Side-chain swaps in a nanobody modelled against a bacterial bleomycin resistance protein

The surface covered by the binder was mostly β-strand, a face of the target on which aromatic and aliphatic side chains lay among arginines, a lysine and several acids, with loops at the margins. Structures and outcomes alike came from a prediction model, so each effect on binding is a presumably sensible estimate and none was measured.

Target sequence: MNASRMNPILPVSDLPHVVAVLTSILGRRATFVDGERWAQFDLGGGRLALAAGGAAEDGPALAVKVSRLDATVARLRADGYRVGDTGRGPHERSATVTVDGATGWSVVLYEPLEP

Starting nanobody sequence: EVQLVESGGGLVQAGDSLRLSCTASGRLSSSYAMAWFRQAPGKEREFVSVIEWSSGPPDYADSVRGRFSISADSAKNTVYLQMNSLKPEDTAVYYCAVGEDFSFFGGYLPGDDFHWGQGTQVTVSS

Co-folded model of the target and the binder:
Amino acid sequence: MNASRMNPILPVSDLPHVVAVLTSILGRRATFVDGERWAQFDLGGGRLALAAGGAAEDGPALAVKVSRLDATVARLRADGYRVGDTGRGPHERSATVTVDGATGWSVVLYEPLEP
Amino acid sequence: EVQLVESGGGLVQAGDSLRLSCTASGRLSSSYAMAWFRQAPGKEREFVSVIEWSSGPPDYADSVRGRFSISADSAKNTVYLQMNSLKPEDTAVYYCAVGEDFSFFGGYLPGDDFHWGQGTQVTVSS
Repeated sequence: MNASRMNPILPVSDLPHVVAVLTSILGRRATFVDGERWAQFDLGGGRLALAAGGAAEDGPALAVKVSRLDATVARLRADGYRVGDTGRGPHERSATVTVDGATGWSVVLYEPLEP
Repeated sequence: EVQLVESGGGLVQAGDSLRLSCTASGRLSSSYAMAWFRQAPGKEREFVSVIEWSSGPPDYADSVRGRFSISADSAKNTVYLQMNSLKPEDTAVYYCAVGEDFSFFGGYLPGDDFHWGQGTQVTVSS
């Protein structure tokens, strides 16, 4: 299988507050923050991201790192699953898979850009 | 095993410039990224800047965009952080990090695969 990482991303409205709550629950500080728009915790090999502001507009997601994005997207579409257009950010390519439209969360497949 | 050595920190006045460097010892893959983070006393460690050796433009935290620039010399396995127009709120220990797993959403999410340096102190007096 070409997947190597899963990263839940939870939207938040008040990032400093949620970081403080999670710090208390987990007994450890965030691995890092980026302003009041993003924070990350790492525990036991798991990674959790908190997104606020513009990044929160994408809603809850499970980001899955894959090594062969185009092949994965093609396979999912051939199997009848809905996969959105492949997008390109500054450091990665990605595609969103609709898993359960009723609950409003998605899977985001991503592949780092090649040199 | 990769080891990171940061240097260039110091005490400066507001408005001054400093240049930090971080040298990685050992072999790094062509797809690694190097990043700078910082932590002031009593605050969370925060993202500053990242550069991916293989491709992609560098990226910056909003608080430093336009004042800081990151660059790399791949022949020396060294990344630099040029810090201009320094402010007292830039006072922190600055950490270098390197890793092969480059995350999405701006490419500044080091994971368990990243190695961290020991840090270098930057103090900006008013």

Residues are numbered sequentially along each chain, without an antibody scheme. At the start, binder framework residues R45 and F47 formed backbone hydrogen bonds with target V33, and E44 formed a salt bridge with target R29. The binder's CDR3 loop lay across the strands. All swaps were in the binder, and each variant was built from and compared with the best design so far.

The first variant combined S55->P in CDR2 with G111->R in CDR3. S55 had grazed target L113, E114 and P115, and G111 had grazed target R5 and R47. It scored below the start and could not be placed with confidence. An arginine beside two target arginines may have been repelled, though the proline could also have been responsible.

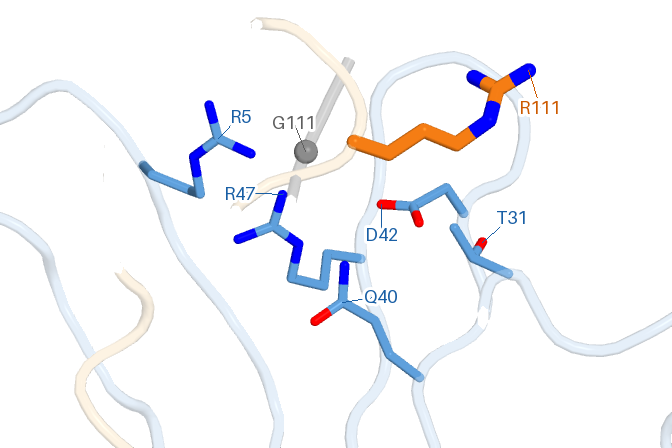
G111->R near target R5, Q40 and R47, with the old side chain gray, the new one orange and target residues blue. Dashes in these pictures mark polar contacts in a single prediction; a bond that most other predictions lack is treated as absent in the text.

P57->M replaced a CDR2 proline that lightly touched target P90 and H91. Predicted binding was essentially unchanged. Methionine only brushed target P90, and binder F47 lost its packing on target F32.

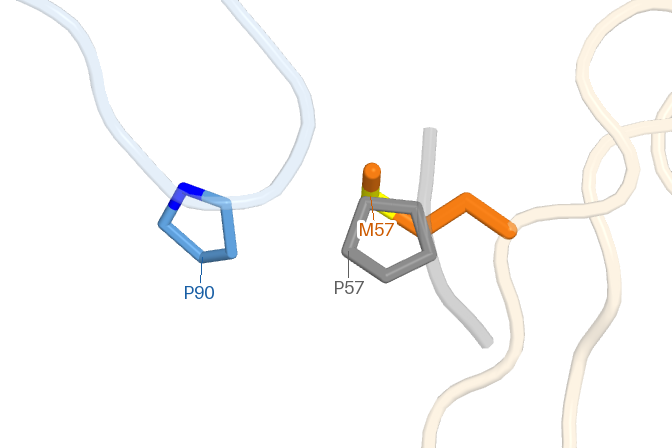
P57->M beside target P90.

P57->Y put a ring at the same position, facing the same target loop. This also scored level with the start. Tyrosine packed on target P90 and H91, but binder F47 left target F32 and binder D62 lost a salt bridge to target R37, perhaps cancelling the gain.

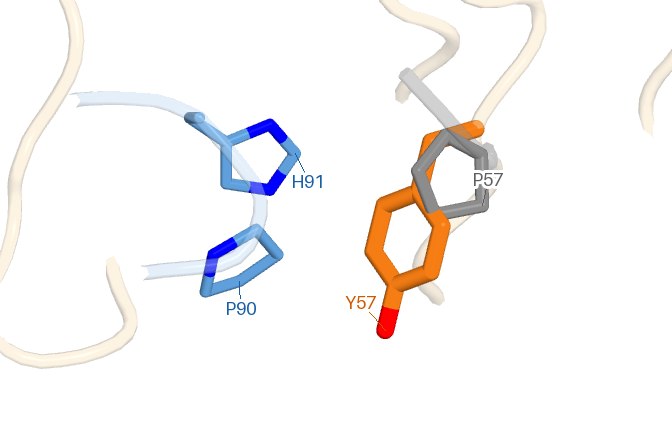
P57->Y with target P90 and H91.

G107->Y and D112->T were paired in CDR3, where G107 had no lasting contact and D112 skimmed target G45. The variant was neither a better nor a poorer predicted binder. Its pose shifted, with Y107 brushing target R37 and T112 making a backbone hydrogen bond to target Q40. Elsewhere, a new hydrogen bond to target H91 came with lost packing on target V33 and P115, suggesting an even exchange.

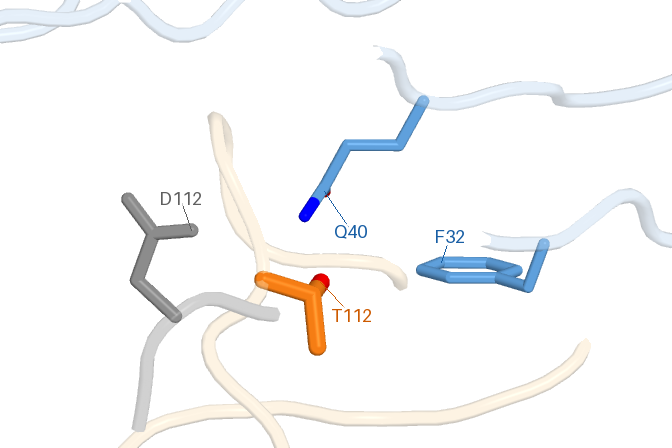
D112->T with target F32 and Q40, the old binder overlaid on the new pose.

F102->T and G107->H altered a CDR3 phenylalanine loosely touching target K65, H91, Y110 and P112, and the same uncontacted glycine. The modelled interface held about steady. T102 packed on target Y110 and P112, while H107 hydrogen-bonded to target D34 and lay against target R37 and W38. Binder F47 again left target F32, but the contacts do not clearly explain the lack of gain.

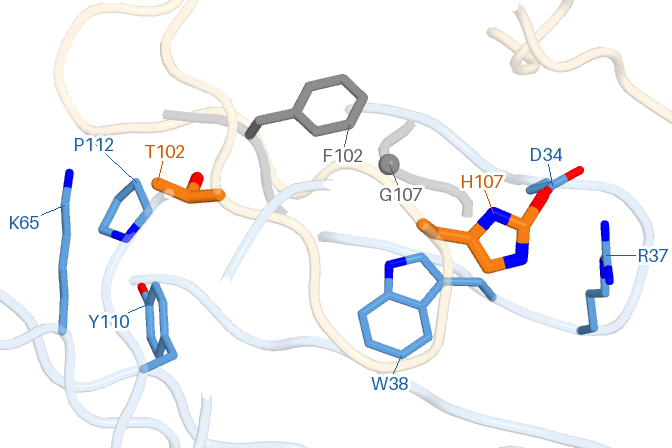
G107->H and F102->T with target D34, R37, W38, K65, Y110 and P112, the old binder overlaid on the new pose.

F102->H was then combined with F104->V. Beside the loosely held F102, F104 had rested on target I9, A63, E92 and Y110. Predicted binding was far weaker, and no reliable pose emerged. Valine probably could not cover this largely nonpolar patch as a ring did, although the histidine may share the blame.

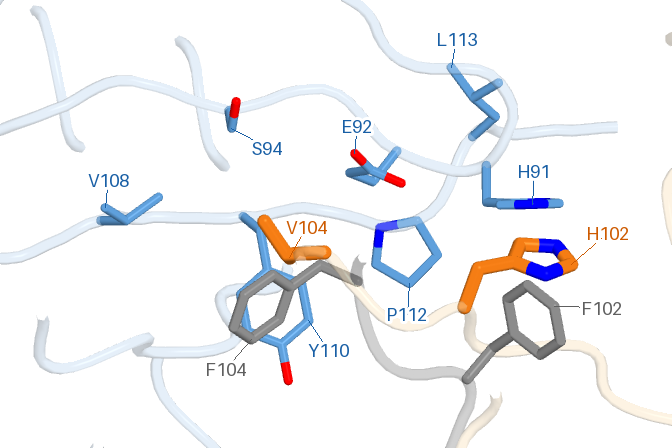
F104->V and F102->H near target H91, E92, V108 and Y110.

F105->K and Y108->F changed CDR3 rings that lay on target I9 and W38, and on target F32, respectively. The pair scored above the start and became the best design so far. K105 stayed against target W38 and formed a salt bridge with target D58, as suits a long carbon chain with a charged tip. F108 stayed on target F32 and added a backbone hydrogen bond to target Q40. Either swap could have supplied the gain.

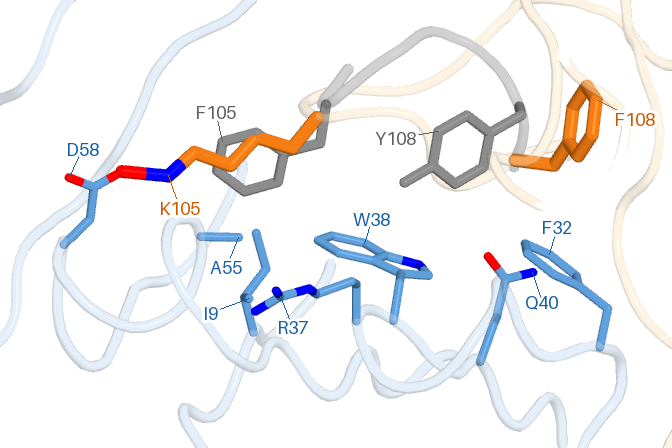
F105->K and Y108->F with target I9, F32, W38, Q40 and D58.

S55->Y and F102->N came next. S55 still skimmed the target's C-terminal residues, and F102 now packed on target H91. The variant was a much poorer predicted binder, without a dependable pose. Tyrosine may have crowded the target's tail, or asparagine may have been a poor substitute for a packing ring.

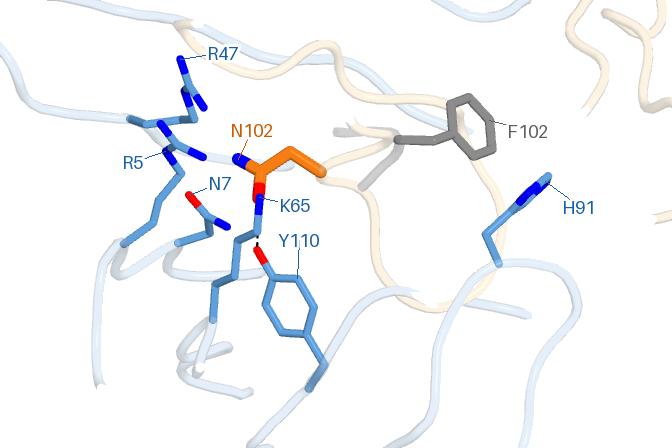
F102->N near target K65, H91 and Y110.

D59->S in CDR2 removed an acid that grazed target H91, and D112->E lengthened one with no steady partner. Predicted binding hardly moved. S59 still grazed target H91 and E112 just reached target R5 and G45, contacts probably too glancing to matter, and added CDR3 packing elsewhere brought no evident benefit.

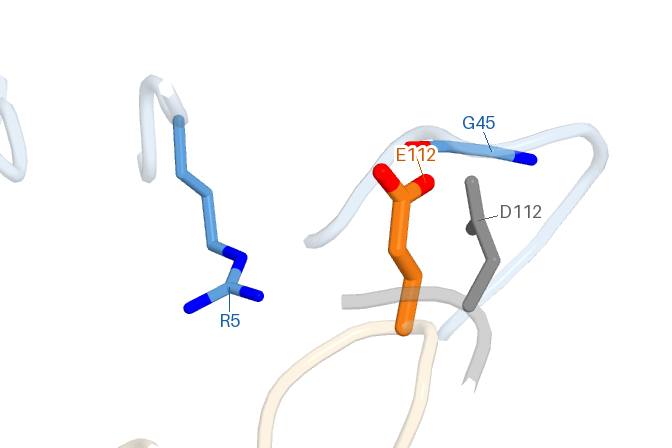
D112->E near target R5 and G45.

F102->W enlarged the ring on target H91, while K105->F replaced the lysine that touched target W38 and D58. Together they were predicted to boost binding, and both were carried forward. W102 only brushed target H91 and P112, but the restored F105 settled on target I9, E92, S94, V108 and Y110, much of the patch first held by F104. The F104 backbone now hydrogen-bonded to target E92. The gain may reflect this rearranged loop, since position 105 had simply regained its starting residue.

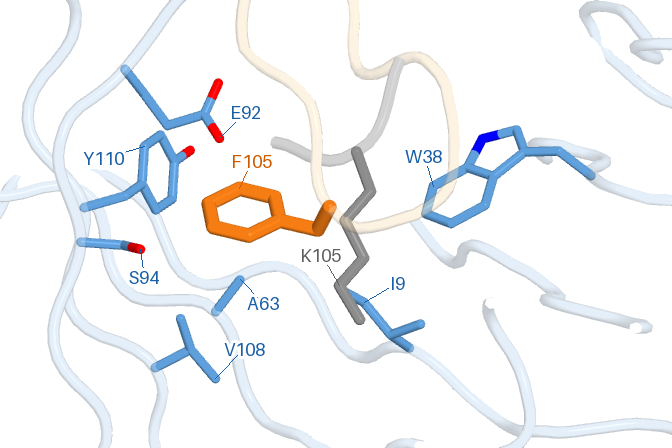
K105->F with target I9, E92, S94, V108 and Y110.

F108->Q and G111->N introduced two amides. F108 had packed on target F32, its backbone now bonded to target W38, and G111 had brushed target R47. The modelled interface deteriorated sharply. Q108 still touched target F32 but lost the hydrogen bond, and N111 remained marginal. Loss of ring-on-ring packing is a plausible cause, as is loss of glycine's flexibility.

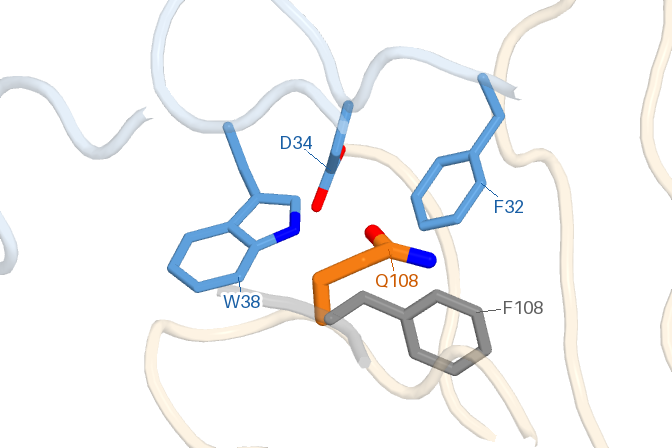
F108->Q with target F32, D34 and W38.

S30->Q, at a CDR1 serine skimming target P115, was paired with F108->W, at the ring on target F32. The result scored about even with the best design so far. Q30 stayed peripheral, W108 merely brushed target W38, and binder F105 lost target I9 and Y110. The contacts do not show why these losses were tolerated.

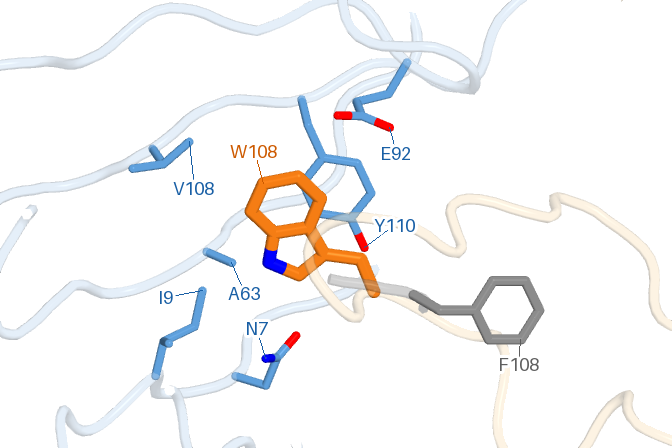
F108->W with target I9, E92, V108 and Y110, the old binder overlaid on the new pose.

S54->M changed a CDR2 serine resting on target P115, and F104->Y added a hydroxyl to the residue whose backbone bonded to target E92. Predicted binding was stronger, making this the best design so far. Y104 hydrogen-bonded to target D34 and R37 and packed on target D34 and W38, a mixed site suited to a ring with a polar tip. M54 had no steady contact, but neighboring W53 now lay on target L113, E114 and P115, so either swap may have helped.

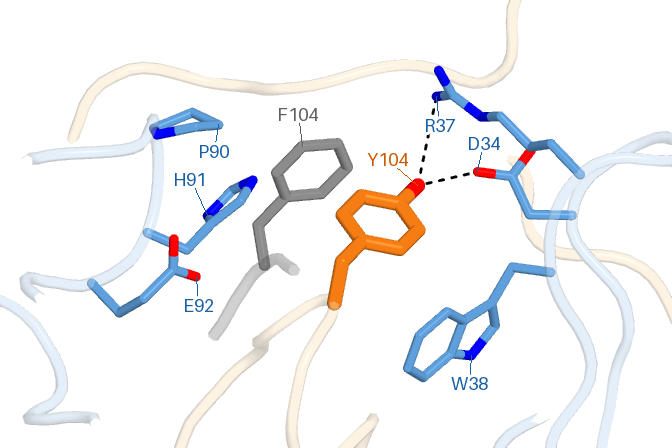
F104->Y with target D34, R37, W38, P90, H91 and E92.

D59->S and F108->W were then tried together. By now D59 packed on and hydrogen-bonded to target H91, and F108 lay on target F32 with a backbone bond to target Q40. The pair was predicted to diminish binding. S59 kept the hydrogen bond without the packing, W108 kept the packing without the hydrogen bond, and binder F105 lost a backbone bond to target N7. Each swap had earlier appeared in a neutral pair, so their cost probably depended on context.

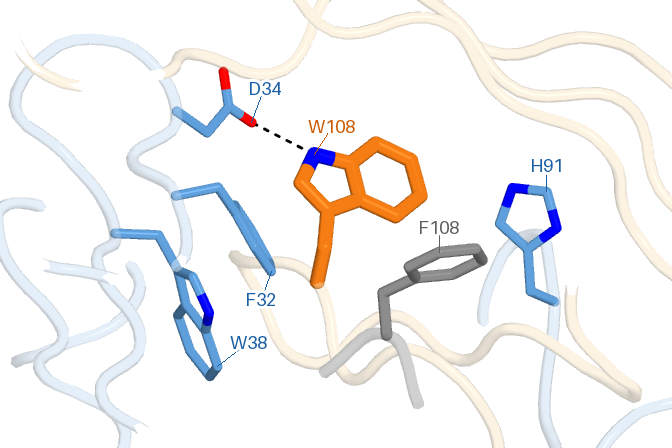
F108->W with target F32, D34, W38 and H91, the old binder overlaid on the new pose.

L109->G, made alone, removed a CDR3 leucine that pressed on target R5 and R47. The modelled interface improved, and the glycine was kept. G109 scarcely touched the arginines, but binder F108 gained a backbone hydrogen bond to target R47, and Y104 traded packing on target D34 for target H91. Leucine was probably an awkward neighbor for these charges, and glycine may have let the loop settle closer.

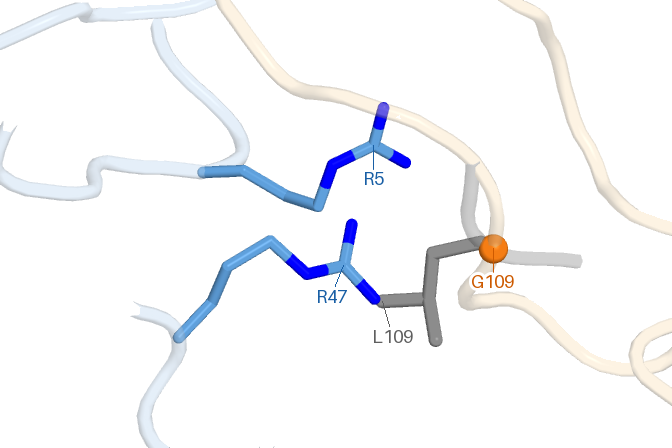
L109->G beside target R5 and R47.

G106->L added bulk to a CDR3 glycine whose backbone hydrogen-bonded to target R47. It scored below the best design so far. Leucine packed on target Y110, but the hydrogen bond disappeared, and binder Y104, F105 and F108 lost target H91, S94 and F32, respectively. The side chain apparently disturbed the seating of the surrounding rings.

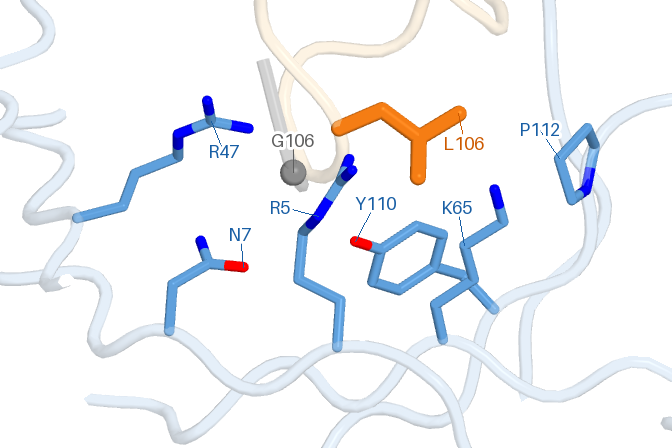
G106->L near target R47 and Y110.

S31->Q lengthened a CDR1 serine that had no stable contact. Predicted binding stayed much the same. Glutamine just reached target L113 and E114, probably too exposed to contribute.

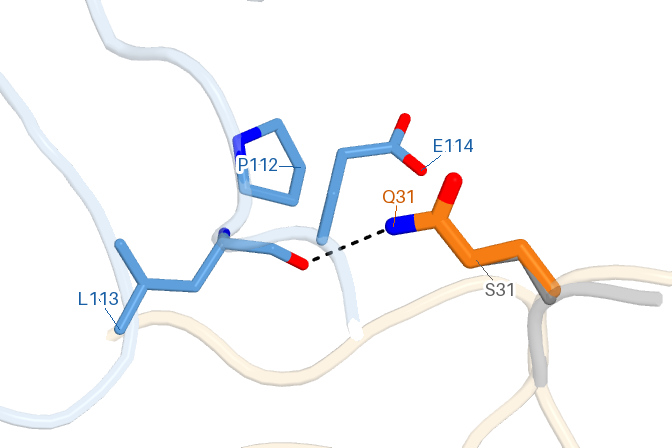
S31->Q near target P112, L113 and E114.

F105->I replaced the ring that covered target I9, E92, S94, V108 and Y110 and bonded through its backbone to target N7. It was a comparable predicted binder and was not adopted. Isoleucine lost target I9 and S94 but kept the rest, suggesting that a smaller nonpolar group could fill enough of the patch.

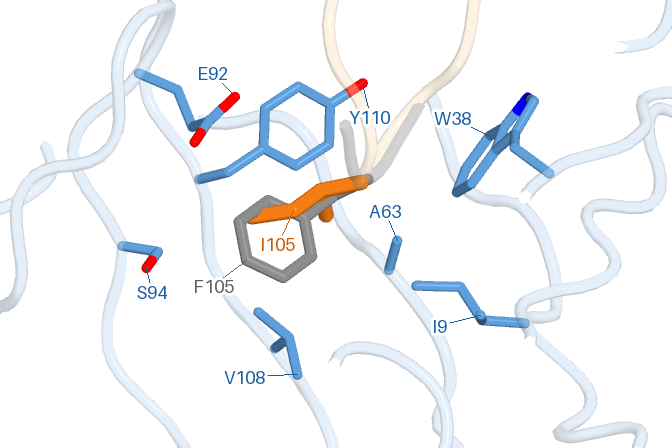
F105->I with target I9, E92, S94, V108 and Y110.

The best design overall was therefore the one produced by L109->G, which also carried S54->M, F102->W, F104->Y and Y108->F. It scored far above the start, and its interface was modelled with confidence.

Final nanobody sequence: EVQLVESGGGLVQAGDSLRLSCTASGRLSSSYAMAWFRQAPGKEREFVSVIEWMSGPPDYADSVRGRFSISADSAKNTVYLQMNSLKPEDTAVYYCAVGEDWSYFGGFGPGDDFHWGQGTQVTVSS

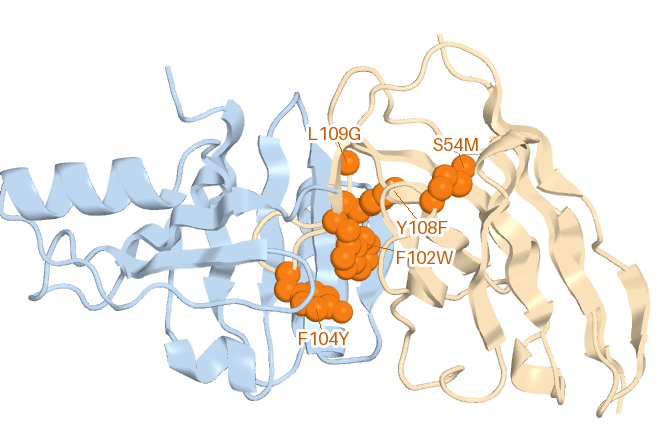
The final complex, with the target pale blue, the binder pale orange and side chains that differ from the start as orange spheres.

The predictions favored a binder anchored by framework backbone bonds to target V33, with E44 paired to target R29 and the CDR3 acids E100 and D101 paired to target R5 and K65. Across the strands they favored rings: binder W102 on target F32 and H91, Y104 on target P90 and H91, and F108 on target F32. Position 105 suited phenylalanine or isoleucine against target V108 and Y110, although lysine had served in an earlier arrangement. The clearest single-swap evidence supported glycine at binder 106 and 109, leaving the backbone free to bond to target R47. Swaps at 30, 31, 57, 107 and 112 offered little. The predictions argued against leucine at 106 or 109 and, less firmly because the swaps came in pairs, against histidine or asparagine at 102, valine at 104, glutamine at 108, and replacing S55 or G111.